User: The target is a DUF4325 domain-containing protein from Bradyrhizobium.

Target sequence: MTTVIDIGRDFSRTPGGRLISDGPFSGQLFRDRTLAPALKDAVARGEKVTVVLDGPRGYLSSFLEEAFGGLVRFRVFDQKQLSGALEIVARDPFYEPYKRLALRYISEAKPSAIAAG

Starting minibinder: DEEAEKLEYILRFLYRFLYHQGSDEQLEEYYRLAEAGDYEALFKYLMSVLKELDPDLYEAVMEMMR

Predicted structure:
Amino acid sequence: MTTVIDIGRDFSRTPGGRLISDGPFSGQLFRDRTLAPALKDAVARGEKVTVVLDGPRGYLSSFLEEAFGGLVRFRVFDQKQLSGALEIVARDPFYEPYKRLALRYISEAKPSAIAAG
Amino acid sequence: DEEAEKLEYILRFLYRFLYHQGSDEQLEEYYRLAEAGDYEALFKYLMSVLKELDPDLYEAVMEMMR
């Protein structure tokens, strides 16, 4: 693994809601500024991105759905690319519900008929 | 004991969720139940709050307990 995104260290200890318009440290912001660019580089190199969920006080489900489900919904990547390039880590069992939910959002996401912008 | 350890982690998760996302009234009810020592009622209450405020996260926690 060559790239690690530690959300608590590298993004926020208090992740916010779904969209940038909802407030700071949104799932949209994390996806667009941090997660998607790192994944694009990793996919191009045949490498992986590890996202560590530990650190923050917690996550809203809307944050997780926008950040992770949104990769598929907006056709940034498909599930096969993500299974090869993305690893989501919860080291402390406290974060396991968030990992489970993020993975569910990826697996259940459907590409939007109208591609986001 | 693995079962007891898992429940302890879930209770800590539920409390932290309530503390940051719940109303003052919901948090006060938690403290009342905790002070009374009725931990079965406390757990049920915390799960009901999670279900009300974040149904998706509620389902994820339910799956962990299965």

Advisor: All structures and outcomes here are computed predictions, untested by experiment.

User: The first candidate is H20N, in the binder's helix 1, where His20 rests against target Arg57. In what direction, if any, would it move binding?

Advisor: Predicted binding stays about level, so the starting design remains the baseline. Asn20 only grazes Arg57, and binder Asp56 loses its salt bridge to target Arg104, suggesting that neither contact is decisive here.

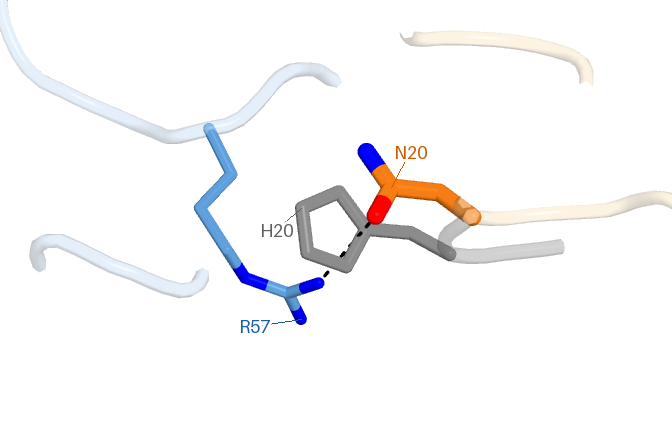
H20N beside target Arg57, with the old side chain gray, the new one orange and target residues blue. Each close-up shows one of several predicted models, with close polar atoms joined by dashes; only those that persist from model to model count as bonds in the text.

User: Binder Phe13, in helix 1, contacts target Phe94, Pro97 and Tyr98. Does F13L cost us anything?

Advisor: Yes, predicted binding weakens, and no reliable pose emerges. Leucine probably covers these three rings less well.

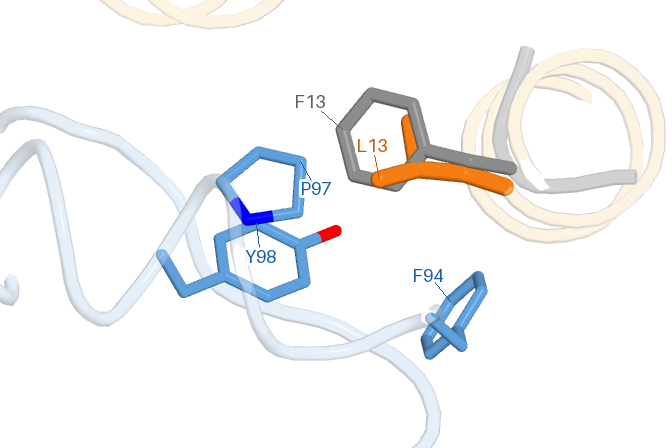
F13L beside target Phe94, Pro97 and Tyr98.

User: Binder Ala60, in helix 4, scarcely reaches target Pro97, Arg100 and Leu101. Is A60L predicted to bind better?

Advisor: Yes, and it becomes the baseline. Leucine settles against Pro97 and Arg100, plausibly filling space alanine leaves empty. Binder Tyr9 gains a hydrogen bond to target Pro93's backbone, and binder Glu63 a salt bridge to target Arg104, though binder Arg16 lets go of target Arg57.

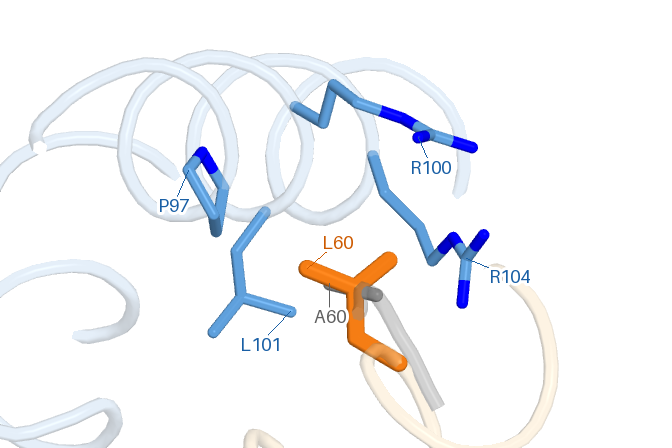
A60L beside target Pro97, Arg100, Leu101 and Arg104.

User: Next is Y9F+R16D+L60F. Binder Tyr9 touches target Pro93 and Pro97, Arg16 meets target Phe94 and Tyr95, and Leu60 covers target Pro97 and Arg100. Which way would binding move?

Advisor: Sharply downward in the prediction, with no dependable pose. Lost hydrogen bonds, reversed charge and added bulk could each contribute.

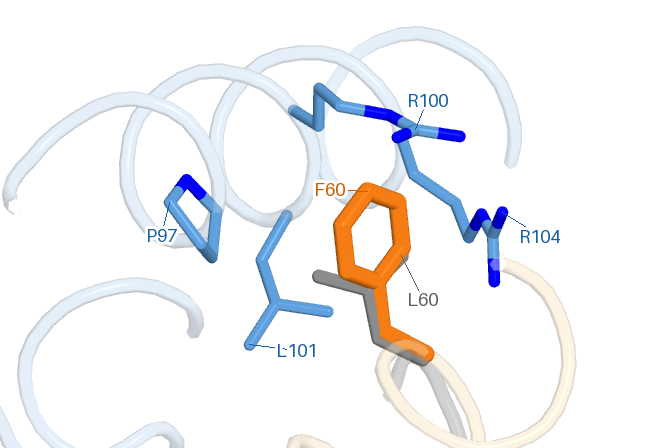
L60F, overlaid on the earlier design's pose, beside target Pro97, Arg100, Leu101 and Arg104.

User: Does H20R+L27V+D56A cost anything? Binder His20 touches target Arg57, Leu27 in helix 2 has no steady target contact, and Asp56 in helix 4 hydrogen-bonds to target Tyr105.

Advisor: Yes, modelled binding falls. Arg20 reaches target Thr14, Pro15 and Arg57 and hydrogen-bonds to the backbone of Pro15 and Gly58. Binder Val27 stays uninvolved, while Ala56 loses the hydrogen bond. No single substitution can be blamed.

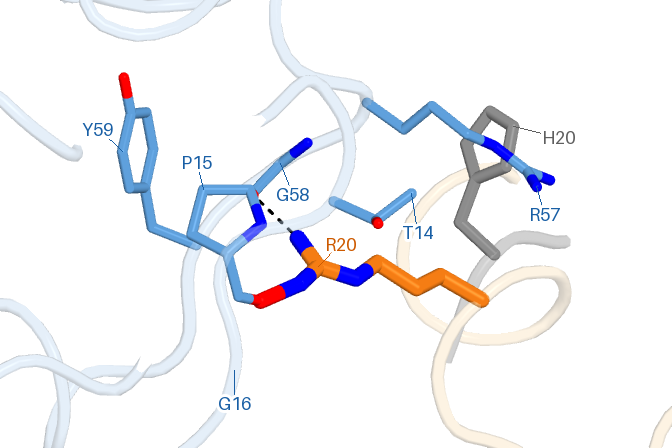
H20R beside target Thr14, Pro15, Arg57 and Gly58.

User: Binder Arg16, in helix 1, lies against target Phe94 and hydrogen-bonds to Tyr95. Is R16Y predicted to bind better?

Advisor: No, worse, and its placement is uncertain. A rigid, neutral ring may be a poor replacement for arginine's flexible reach and positive charge.

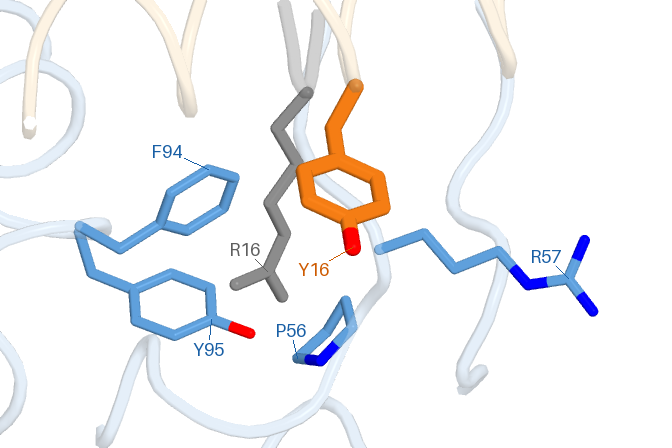
R16Y beside target Pro56, Arg57, Phe94 and Tyr95.

User: Where would H20Q take binding, given that binder His20 still leans on target Arg57?

Advisor: Downward, by prediction. Gln20 keeps that contact and adds a hydrogen bond to target Gly58's backbone, so the contacts don't explain the decline.

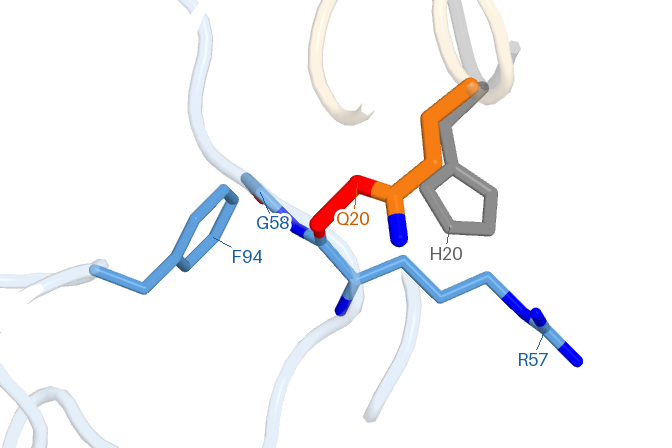
H20Q beside target Arg57, Gly58 and Phe94.

User: Binder Glu63, in helix 4, forms a salt bridge with target Arg104. Is there a price for E63D?

Advisor: No, predicted binding roughly holds, and the baseline keeps Glu63. Asp63 preserves the bridge, so charge may matter more than length here.

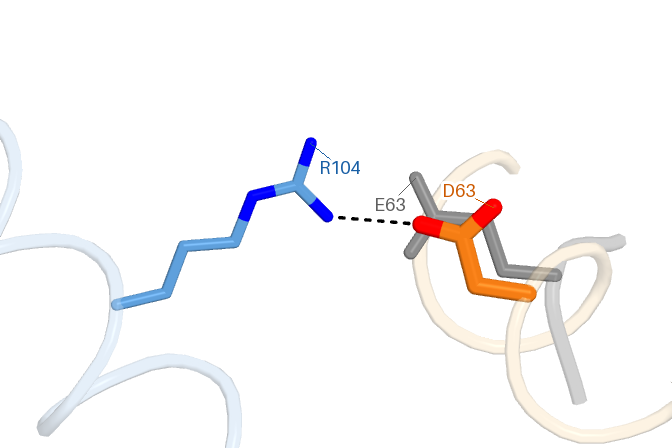
E63D beside target Arg104.

User: Binder Leu57, in helix 4, touches target Tyr98. Is L57F expected to be the better binder?

Advisor: No, it is predicted worse. Phe57 contacts target Ser61, Leu64, Pro97, Tyr98 and Leu101, but the broader contact may reflect crowding more than fit.

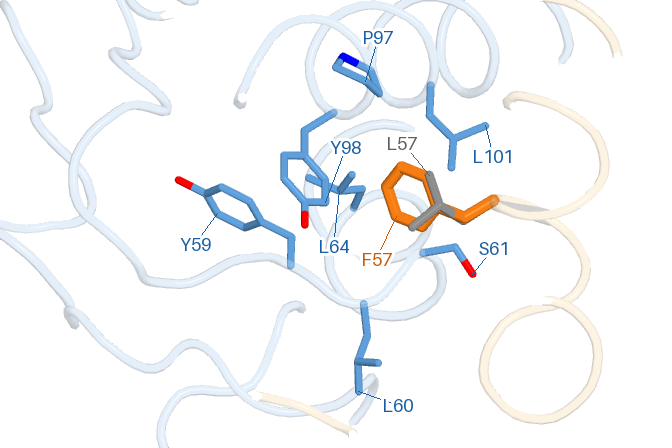
L57F beside target Ser61, Leu64, Pro97, Tyr98 and Leu101.

User: D56P replaces the binder aspartate that hydrogen-bonds to target Tyr105. In what direction would binding move?

Advisor: Upward, as predicted, and D56P joins A60L in the baseline. Pro56 gives up that bond and nestles against target Ser61. Proline often suits the start of a helix, so it may also steady helix 4.

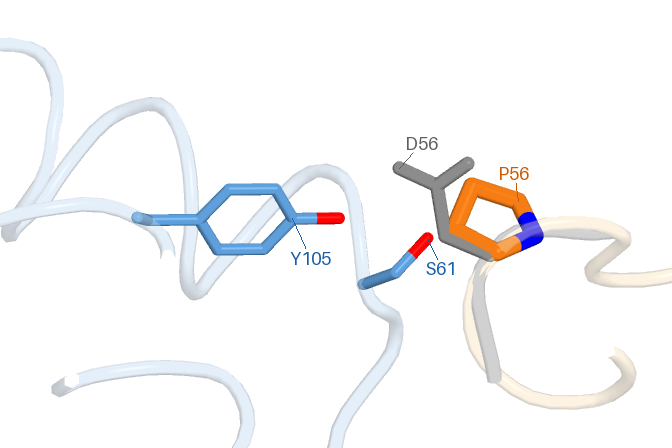
D56P beside target Ser61 and Tyr105.

User: On this baseline, binder Leu57 still touches target Tyr98. Does L57F cost anything now?

Advisor: Yes, computed binding drops again. The ring makes the same contacts as before and also reaches the target's Leu60, yet the site seems to prefer a smaller side chain.

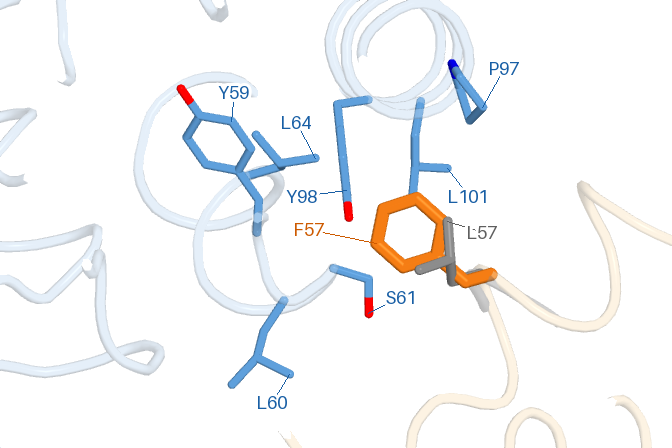
L57F beside target Leu60, Ser61, Leu64, Pro97, Tyr98 and Leu101.

User: Is R16N+Q21M+E63V predicted to bind better? Binder Arg16 touches target Phe94, Gln21 in helix 1 touches target Leu60, and Glu63 pairs with target Arg104.

Advisor: No, far worse, without a trustworthy pose. Valine cannot form the salt bridge and asparagine lacks arginine's reach, but their effects aren't separated from Q21M's.

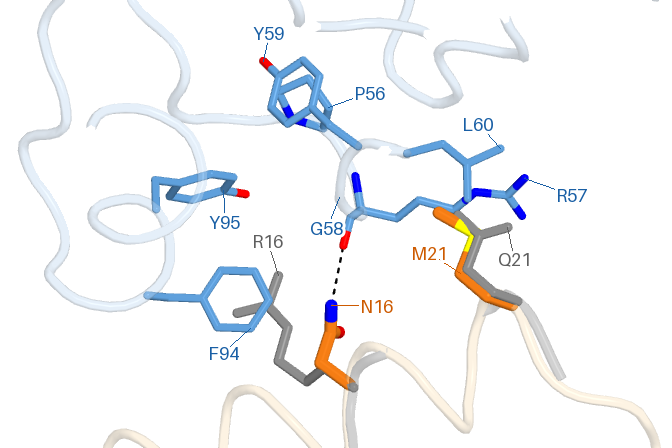
R16N+Q21M beside target Arg57, Leu60, Phe94 and Tyr95.

User: Binder Leu60 sits against target Pro97 and Arg100. How would L60W shift binding?

Advisor: Steeply downward in the prediction, leaving no clear binding arrangement. Tryptophan is probably too large for the space leucine fills.

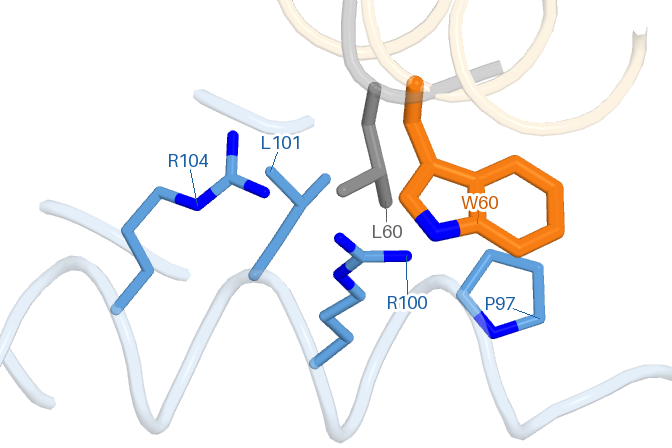
L60W beside target Pro97, Arg100, Leu101 and Arg104.

User: Does L60Y, replacing that same leucine on target Pro97 and Arg100, cost us anything?

Advisor: Yes, a great deal of predicted binding. Tyr60 keeps both contacts, but binder Met64 comes off target Pro97. An aromatic ring here may disturb how helix 4 sits.

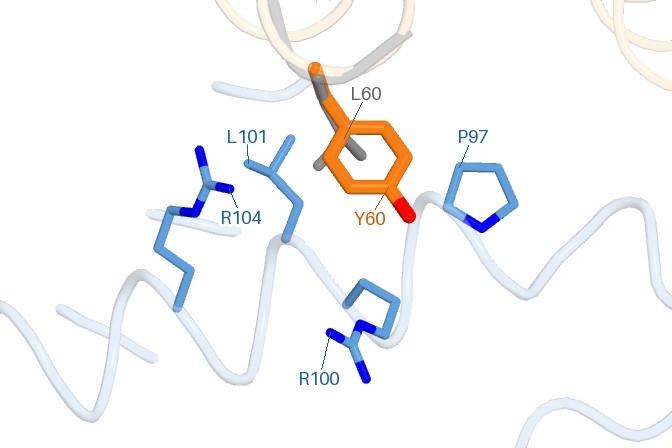
L60Y beside target Pro97, Arg100, Leu101 and Arg104.

User: Binder Phe13 lies among target Phe94, Pro97 and Tyr98. Is F13M predicted to improve binding?

Advisor: No, it is predicted worse. Met13 touches the same residues and binder Arg12 gains a salt bridge to target Asp92, but binder Tyr9 loses its hydrogen bond to target Pro93 and its contact with Pro97. Like F13L, this suggests that the flat ring matters.

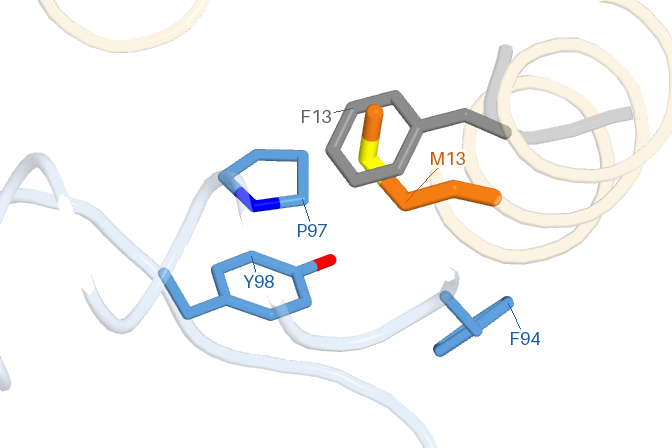
F13M beside target Phe94, Pro97 and Tyr98.

User: Binder Phe17, in helix 1, just brushes target Leu60. Which way would F17Y move binding?

Advisor: Strongly upward in the prediction, so F17Y enters the baseline. Tyr17 only skims target Phe94 and Tyr98, which hardly explains the gain. The benefit may be indirect: binder Arg16 gains a salt bridge to target Asp92, binder Leu60 reaches target Leu101, and binder Met64 meets target Arg100.

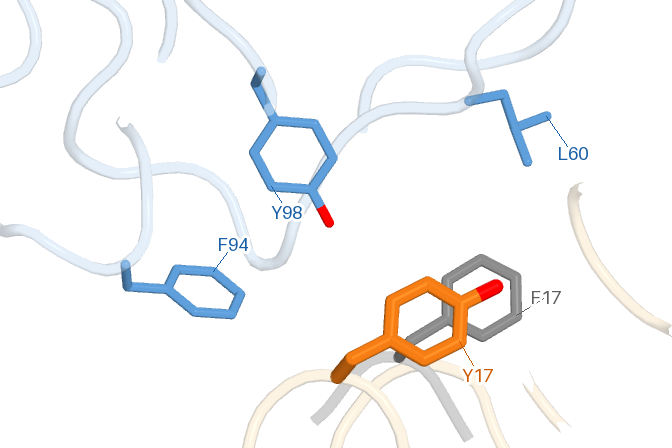
F17Y beside target Leu60, Phe94 and Tyr98.

User: Does H20Q+P56V+L57Y carry a cost? Binder His20 contacts target Arg57, Pro56 contacts target Ser61, and Leu57 contacts target Tyr98 and Leu101.

Advisor: Yes, predicted binding falls heavily, and the pose is unresolved. That fits the earlier setbacks from H20Q and from a ring at position 57, though any of the three could contribute.

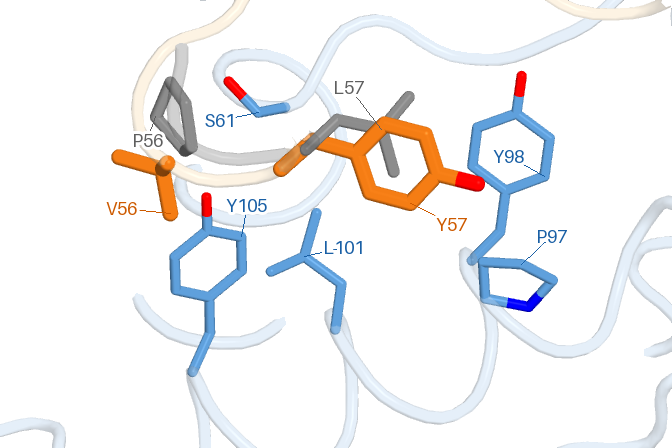
P56V+L57Y beside target Ser61, Pro97, Tyr98, Leu101 and Tyr105.

User: Is F13Y+L57F+L60I predicted to bind better? Binder Phe13 meets target Phe94, Pro97 and Tyr98; Leu57 meets target Tyr98 and Leu101; and Leu60 meets target Pro97, Arg100 and Leu101.

Advisor: No, much worse, with no credible placement. L57F is unfavorable alone, and an added hydroxyl or isoleucine's branching near the backbone may further upset this largely nonpolar patch.

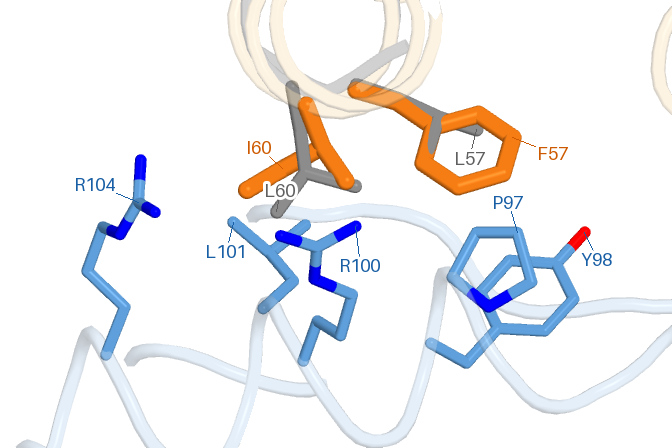
L57F+L60I beside target Pro97, Tyr98, Arg100, Leu101 and Arg104.

User: In what direction would D1S+H20N+Q21M move binding? Asp1, at the binder's N-terminus, has no steady target contact, His20 rests on target Arg57, and Gln21 grazes target Arg57 and Gly58.

Advisor: Predicted binding rises, making this the baseline. Asn20 and Met21 both lie against target Arg57, and Asn20 hydrogen-bonds to its backbone, while Ser1 makes no lasting contact. A closer hold on that loop plausibly helps, but the credit belongs to the set; H20N alone is about neutral in the starting design.

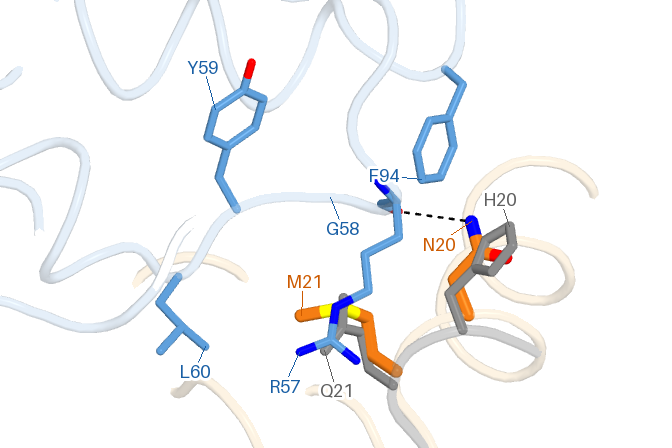
H20N+Q21M beside target Arg57, Gly58, Tyr59, Leu60 and Phe94.

User: Which design comes out best overall?

Advisor: The one carrying D1S+F17Y+H20N+Q21M+D56P+A60L. It is predicted to bind far better than the start, with a confidently modelled interface.

Final sequence: SEEAEKLEYILRFLYRYLYNMGSDEQLEEYYRLAEAGDYEALFKYLMSVLKELDPPLYELVMEMMR

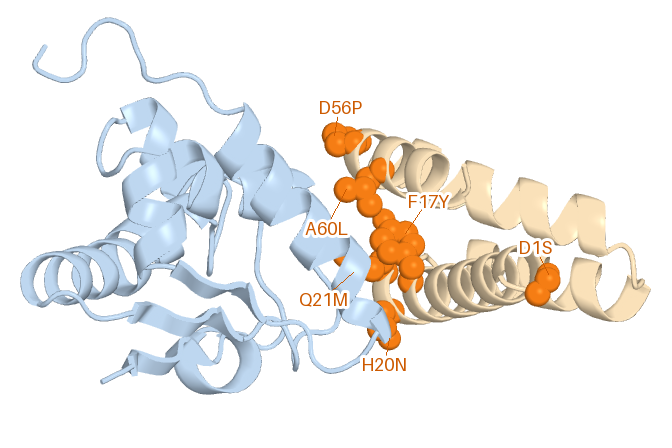
The final complex, with the target pale blue, the binder pale orange and side chains that differ from the start as orange spheres.

User: What does this target want from a binder?

Advisor: The predictions favor closely fitted nonpolar side chains over the target's helical patch of Pro93, Phe94, Pro97, Tyr98 and Leu101. The binder supplies Tyr9 and Phe13 from helix 1, and Leu57, Leu60 and Met64 from helix 4. Tyrosine at binder position 17 is strongly favored despite little direct contact.

Around that core, the favored design pairs charges: binder Arg16 with target Asp92, and either acid at binder position 63 with target Arg104. Binder Asp54 and Pro56 meet target Ser61, while binder Asn20 and Met21 hold target Arg57.

The predictions disfavor aromatic rings at binder positions 57 and 60, leucine or methionine at 13, tyrosine at 16 and glutamine at 20. They appear to reward a side chain's fit more than the number of residues it touches.